Side-chain requirements of a minibinder directed at a putative zinc ribbon protein

The target was a putative zinc ribbon domain-containing protein from Bacilli, possibly a single domain of the full protein. Its binding site combined loops rich in acidic residues with a neighbouring helical surface bearing both charged and nonpolar side chains.

Target sequence: MAKTPQCQSCGMPMNKPEEFGTEKDGTRSEKFCLKCYENGEWTNPDATFDEFYEISLKGFQESDMSKVGKFFLNKMYTKKFLKKLERWR

Starting binder sequence: MHFDKFIEEIKKSGIKAEIEKYPNRARVRIRKKGLLINISTREDPKTKTGWLQVLIRQNGKSLYLYYQAKFKKLEKKYKKVVKKVKKVVKEQ

Co-folded model of the target and the binder:
């Protein structure tokens, strides 16, 4: 089985084609999700890393994710994890 | 976009804003000394849902909103955010 790619900006797993962002020419990004990247541009380009971390974490906490999933998210979604992603290296 | 009337509201208020508008997405950026506001929104007509991301950085302190909902609830949030933006810009 192929690994589920994670958005290299926010860490979101991208399971469906529509979850991938888009390049300027409309083709799907291979690296970034639609919430972070559309038409070849970041959706929030002015955010600092710390601001983006808080925005992203809150977005996951307010998602339709299960209560158990949110519990594990709080433990695993750290700044250390996020800084390993390509956008934040 | 459902957000279009709020863009017009911002323009009519006299607030200087950089606006980027696409068929289903918009960004509004407001800059003043000590203030940055970035509003990004996307609407998906097929699912009738969308999202709103707001950053307000005021005098070194940041406020942040991420909100995703169906259009009816999303539009109510747009209204509240635009009211907040007008207040913050006026106070600055």
């Amino acid at each position: 089985m192929a690994k589920t790619p994670q958005c290299q900006s926010c860490g979101m797993p991208m399971n469906k084609p529509e979850e991938f962002g888009t390049e300027k020419d409309g083709t799907r990004s291979e690296k970034f999700c639609l919430k972070c990247y559309e038409n070849g541009e970041w959706t929030n380009p002015d955010a600092t890393f710390d601001e983006f971390y808080e925005i992203s974490l809150k977005g996951f906490q307010e998602s339709d994710m299960s209560k158990v999933g949110k519990f594990f998210l709080n433990k695993m979604y750290t700044k250390k994890f996020l800084k390993k992603l390509e956008r934040w290296r | 976009m459902h957000f279009d009337k709020f863009i017009e509201e911002i323009k009519k208020s006299g607030i200087k804003a950089e606006i980027e508008k696409y068929p289903n997405r918009a960004r509004v950026r407001i800059r003043k000394k000590g203030l940055l506001i970035n509003i990004s929104t996307r609407e998906d007509p097929k699912t009738k849902t969308g999202w709103l991301q707001v950053l307000i950085r005021q005098n070194g302190k940041s406020l942040y909103l991420y909100y995703q909902a169906k259009f009816k609830k999303l539009e109510k949030k747009y209204k509240k955010v635009v009211k907040k933006v007008k207040k913050v810009v006026k106070e600055q």

The 92-residue minibinder faced this site with five β-strands. Broadly, strands 1 to 3 met the target loop residues from Glu38 to Asp46, strand 4 reached both loop and helix, and strand 5 lay along the helical surface beginning at Glu51. Binding was never measured, and all structures and effects described here were computed by a model that predicts structure. Each mutant was made from, and compared with, the best design so far, termed the template.

1. N38Y, on strand 3, was expected to leave affinity about unchanged. Binder Asn38 had hydrogen-bonded to target Asp46, whereas the tyrosine bonded to the target backbone at Thr43 and rested against Asn44 and Pro45. The new contacts may simply have offset the lost one, and the starting design remained the template.

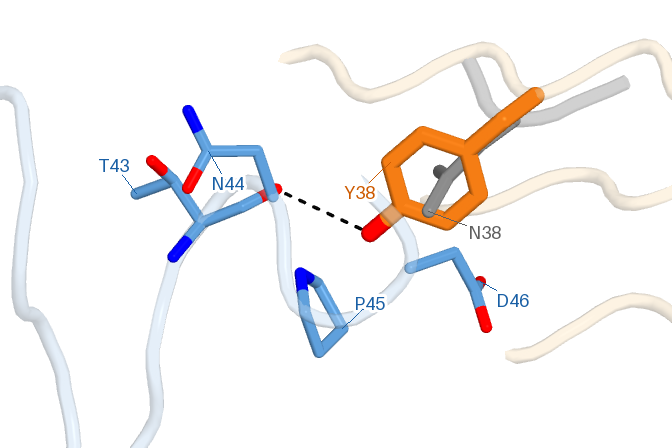
N38Y, with the old side chain in gray, the new one in orange, and target Thr43, Asn44, Pro45 and Asp46 in blue. Dashes in these pictures mark polar contacts in a single prediction; only those that persist from model to model count as bonds in the text.

2. R25V, on strand 2, was expected to enhance affinity. Valine gave up the arginine's salt bridge to target Glu38 but still packed against that residue. Meanwhile, binder Tyr22 gained a hydrogen bond to target Asn39, and binder Arg27 bonded to the target backbone at Glu38 and Glu41. A shorter side chain may have let these neighbours settle against the loop. This mutant became the template.

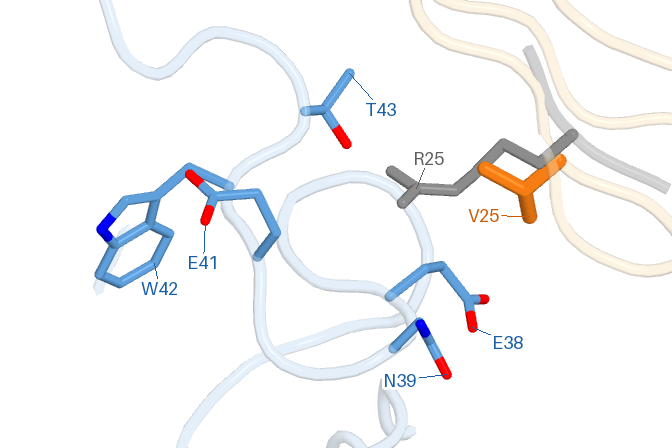
R25V beside target Glu38, Asn39, Glu41, Trp42 and Thr43.

3. At the same position, V25N had little expected effect on affinity. Asparagine kept the packing against target Glu38 and added hydrogen bonds to it and Asn39, but binder Tyr22 lost its bond to target Asn39, and binder Arg27 its bond to the Glu41 backbone. Since polar and nonpolar replacements fared alike, compactness probably mattered more than hydrophobicity. Valine was retained.

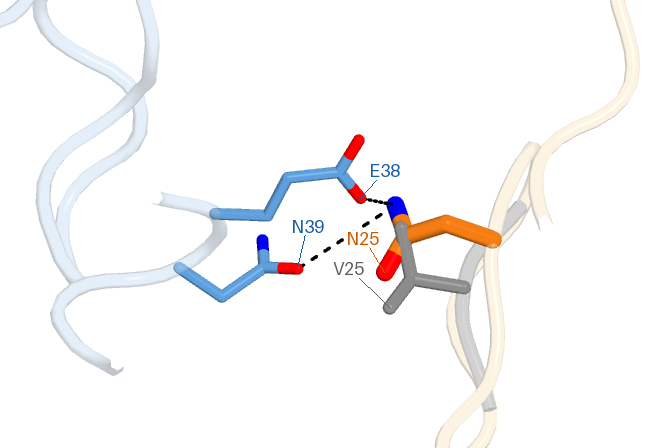
V25N with target Glu38 and Asn39.

4. S40V, on strand 3, was expected to reduce affinity. Both side chains touched target Thr43, but valine lacked the hydroxyl through which serine bonded to its backbone. Binder Tyr22 and Arg27 also lost loop contacts, and new packing against the helix apparently did not compensate. The serine may help hold the loop in register, and it was kept.

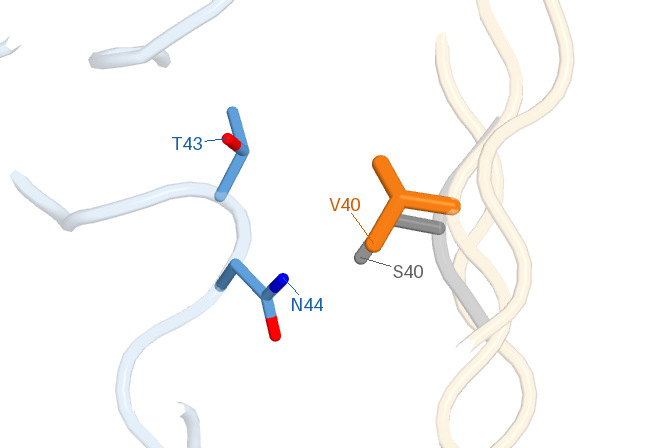
S40V opposite target Thr43 and Asn44.

5. A large reduction in affinity was expected for S62K, on strand 5. Binder Ser62 had packed against and hydrogen-bonded to target Glu51, whereas the mutant could not be placed reliably on the target. Although lysine complements glutamate in charge, it was plausibly too long for this close contact. The mutation was not carried forward.

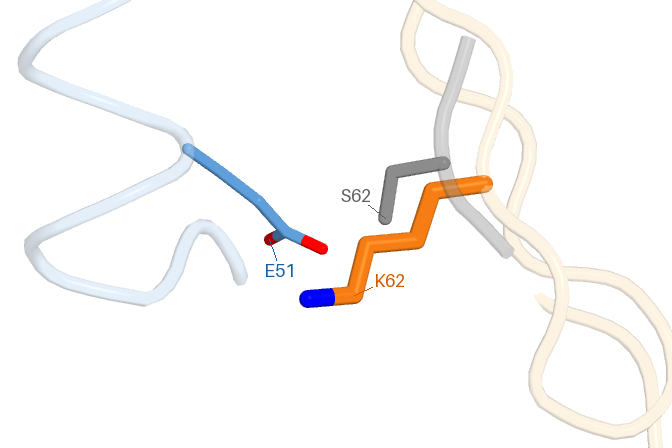
S62K and target Glu51.

6. L55N, on strand 4, was expected to reduce affinity sharply. Binder Leu55 had lain against target Ala47 and Glu51, where loop meets helix, and no dependable complex emerged with asparagine. A shorter, polar side chain would presumably cover the alanine methyl and the glutamate's carbon chain less well. Leucine stayed in the template.

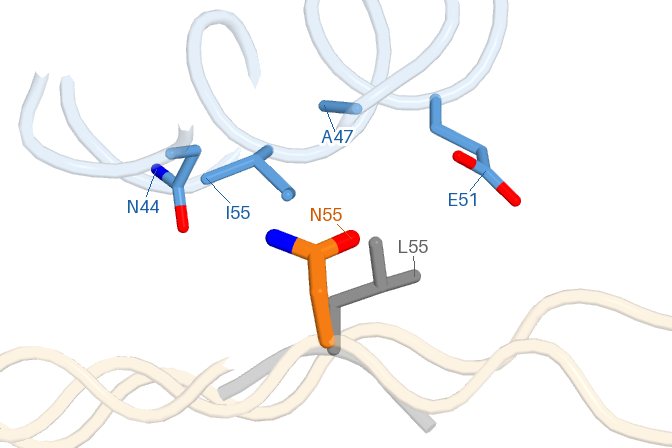
L55N overlaid on the template's pose, with target Asn44, Ala47, Glu51 and Ile55.

7. With L36N, on strand 3, expected affinity fell steeply. Binder Leu36 had packed against target Asp46, and the mutant's binding mode was uncertain. The leucine, which was retained, may shelter the polar interactions around that aspartate, a useful role for a nonpolar residue beside a charge.

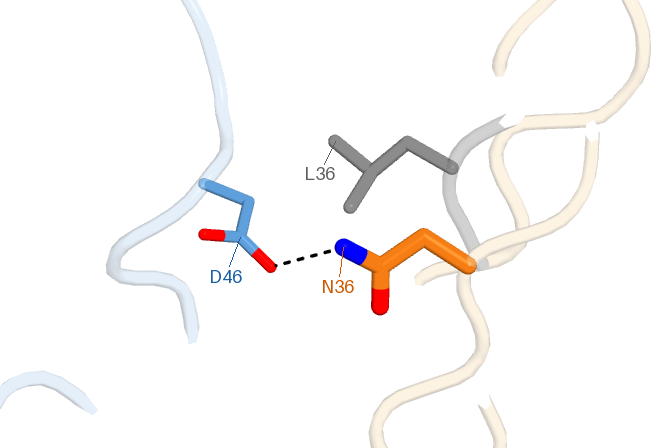
L36N near target Asp46.

8. R57K, on strand 4, was expected to reduce affinity greatly. Binder Arg57 had linked the target's loop and helix through a hydrogen bond to the Asp46 backbone and a salt bridge to Glu51. Lysine preserved the charge yet gave no trustworthy placement, suggesting a need for the reach and branched hydrogen-bond donors of the guanidinium group. The template was unchanged.

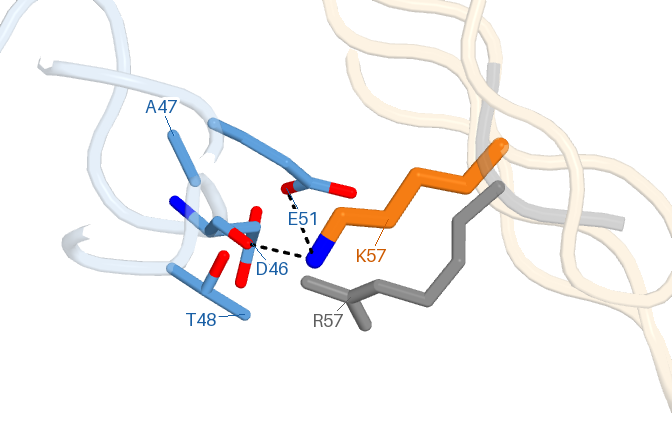
R57K with target Asp46, Ala47, Thr48 and Glu51.

9. Reduced affinity was expected for Y64D, on strand 5. Tyrosine had covered target Glu54, Ile55 and Lys58, while aspartate packed only against Ile55 and made a backbone hydrogen bond with Lys58. Binder Tyr66 also lost contact with that lysine, and binder Arg42 approached the like-charged target Arg28. Poorer coverage and a negative charge near the helix's glutamates were likely causes, and the mutant was set aside.

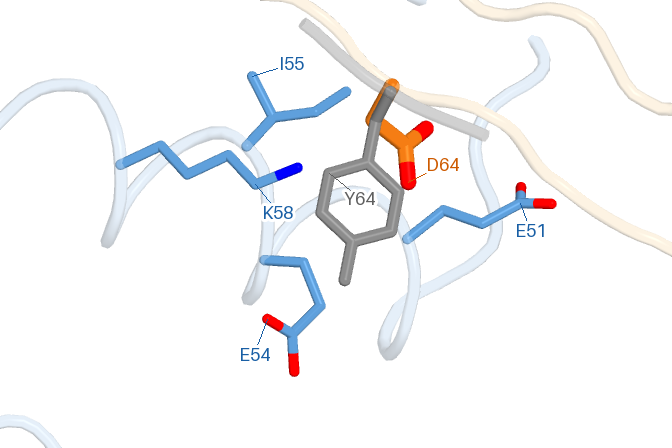
Y64D facing target Glu51, Glu54, Ile55 and Lys58.

10. P23K, in a binder loop, was expected to enhance affinity. Neither proline nor lysine made persistent contact with the target, and the changes elsewhere were losses, including hydrogen bonds from binder Tyr22 to target Asn39 and from binder Tyr66 to target Lys35. The contacts therefore did not explain the gain. The template now carried P23K+R25V.

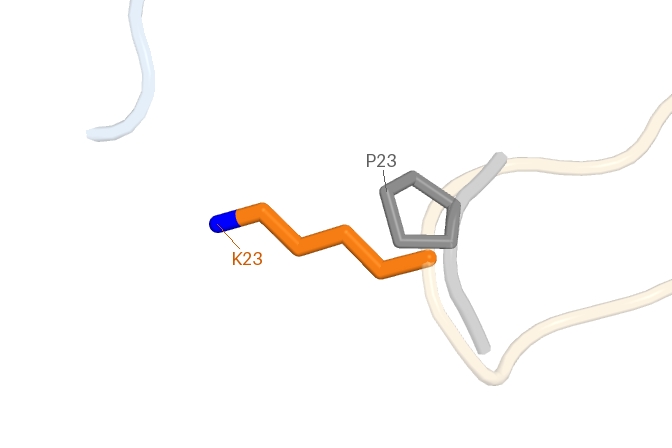
P23K, with no target residue near enough to be drawn.

11. Enhanced affinity was expected for Y64I, on strand 5. Isoleucine touched the same target residues as tyrosine did in this template: Glu51, Glu54, Ile55 and Lys58. Binder Tyr22, Asn38 and Tyr66 gained contacts with target Glu38, Asp46 and Glu62, respectively, while binder Trp51 and Gln53 lost theirs with target Lys35. A compact, β-branched side chain suits a strand and may have seated it better against the helix. The template became P23K+R25V+Y64I.

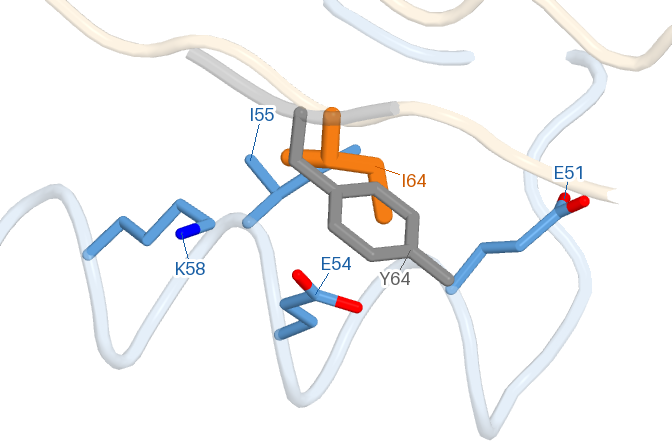
Y64I against target Glu51, Glu54, Ile55 and Lys58.

12. Further along strand 5, Y66Q was expected to reduce affinity. The tyrosine had spanned target Ile55, Lys58, Gly59 and Glu62, of which glutamine reached only Lys58 and Gly59. The backbone hydrogen bond from binder Gln68 to target Glu62 also disappeared. A broad ring probably fits the shallow surface that glycine leaves on a helix, and tyrosine was kept.

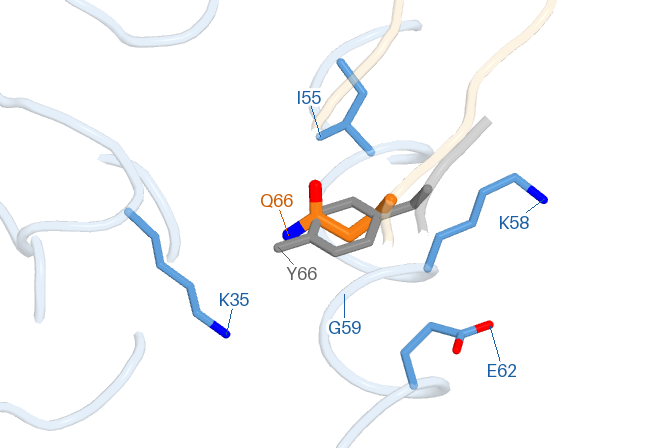
Y66Q with target Lys35, Ile55, Lys58, Gly59 and Glu62.

13. I64R was expected to reduce affinity severely. In place of isoleucine's packing across the helix, arginine formed no lasting target contact. The binder shifted, and its Tyr22, Arg27 and Tyr66 lost packing against target Glu38, Glu41 and Ile55, respectively. Despite the nearby glutamates, this patch appeared to favor nonpolar coverage over either charge. Isoleucine remained.

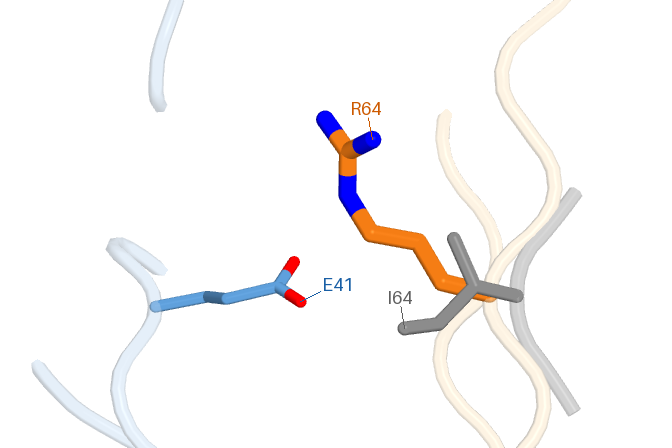
I64R with target Glu41, the template binder superposed on the mutant's pose.

14. No appreciable change in affinity was expected from Q68N, on strand 5. Both residues hydrogen-bonded to target Glu62 through the backbone, which would explain why a shorter side chain made little difference. The template kept glutamine.

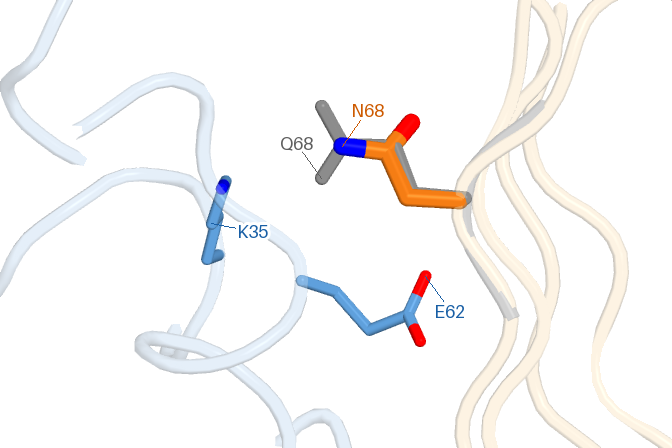
Q68N alongside target Lys35 and Glu62.

15. R42V, on strand 3, was expected to reduce affinity. Arginine had packed against target Leu34 and formed a salt bridge with Glu38, whereas valine reached only Thr43. Binder Arg27 and Trp51 exchanged some partners, and binder Ile64 lost contact with target Glu51. Length and positive charge thus seemed useful here, unlike at binder position 25, and arginine was retained.

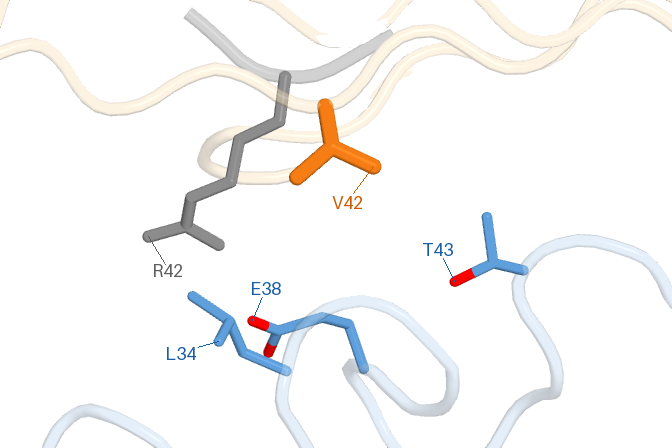
R42V among target Leu34, Glu38 and Thr43.

16. For R57D, on strand 4, the expected reduction in affinity was large. The mutation removed the arginine that joined the target's Asp46 backbone to Glu51, and no reliable bound arrangement was obtained. Aspartate was probably too short to bridge them and would be repelled by this acidic patch. It was not adopted.

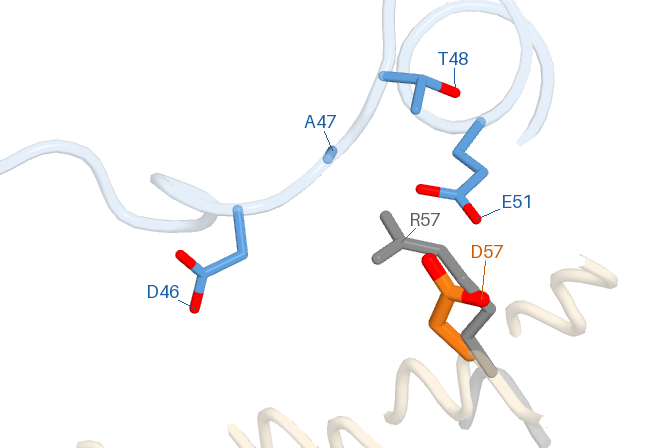
R57D laid onto the template's pose, with target Asp46, Ala47, Thr48 and Glu51.

17. R57Y was expected to reduce affinity drastically. The complex was too uncertain to show any substitute for arginine's bonds to target Asp46 and Glu51. Together with the lysine and aspartate mutants, this suggested that neither bulk nor charge alone could replace arginine's geometry. The template stood.

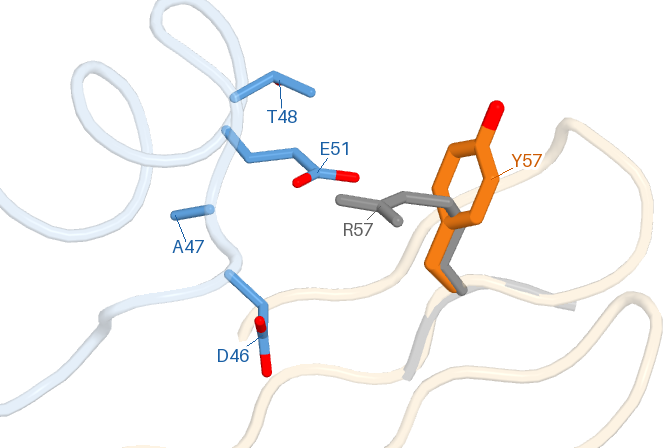
R57Y superposed on the template's pose, beside target Asp46, Ala47, Thr48 and Glu51.

18. I64W, on strand 5, was expected to reduce affinity greatly. Tryptophan kept isoleucine's contacts with target Glu54, Ile55 and Lys58, but not Glu51. Binder Tyr66 lost its packing against target Ile55 and Glu62, and binder Gln68 its bond to Glu62, although new hydrogen bonds formed to the target's loops. The bulky indole may have pushed the strand out of register with the helix. Isoleucine was kept.

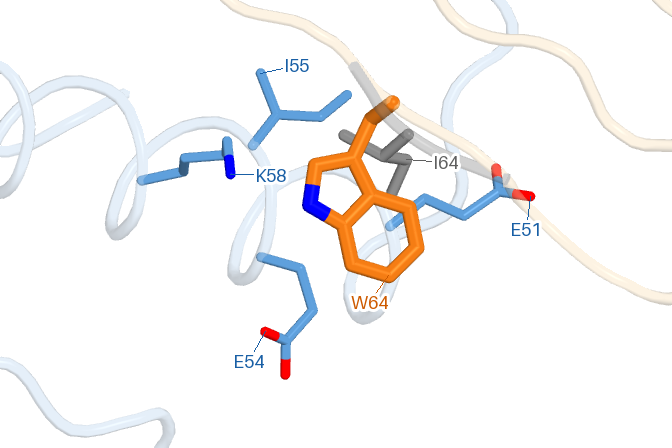
I64W opposite target Glu51, Glu54, Ile55 and Lys58.

The best design overall was P23K+R25V+Y64I. Its interface was predicted with confidence, and together its mutations were expected to enhance affinity greatly over the starting design.

Final binder sequence: MHFDKFIEEIKKSGIKAEIEKYKNVARVRIRKKGLLINISTREDPKTKTGWLQVLIRQNGKSLILYYQAKFKKLEKKYKKVVKKVKKVVKEQ

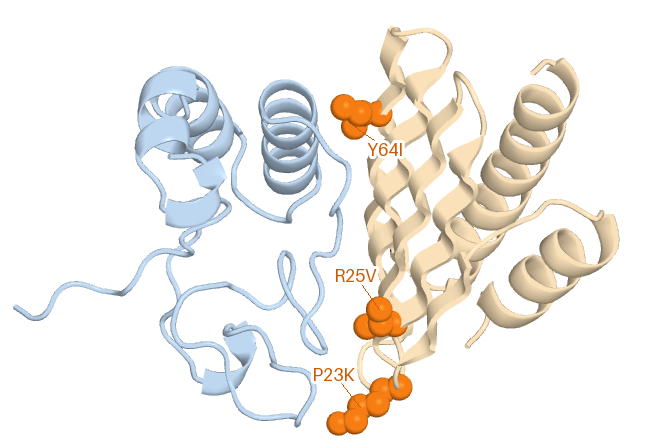
The final complex, with the target in pale blue, the binder in pale orange and the P23K+R25V+Y64I side chains as orange spheres.

The predictions favored a binder anchored around target Asp46 and Glu51, with Arg57 bridging them, nonpolar Leu36 and Leu55 packed alongside, and a small hydroxyl-bearing Ser62 meeting the glutamate. Against the target helix, they favored a medium-sized aliphatic residue at binder position 64 and an aromatic ring at 66. Against the loops, the preferred binder residues were Ser40 for backbone hydrogen bonding, Arg42 for pairing with target Glu38, and a compact valine or asparagine at 25. Lysine was preferred to proline at binder position 23 for reasons the contacts left open, while positions 38 and 68 tolerated the one substitution tried at each. The binder changes to avoid, on these predictions, were replacing Arg57 even with lysine, making either leucine polar, putting valine at 40 or 42, removing the ring at 66, and placing lysine at 62 or a charged or oversized side chain at 64.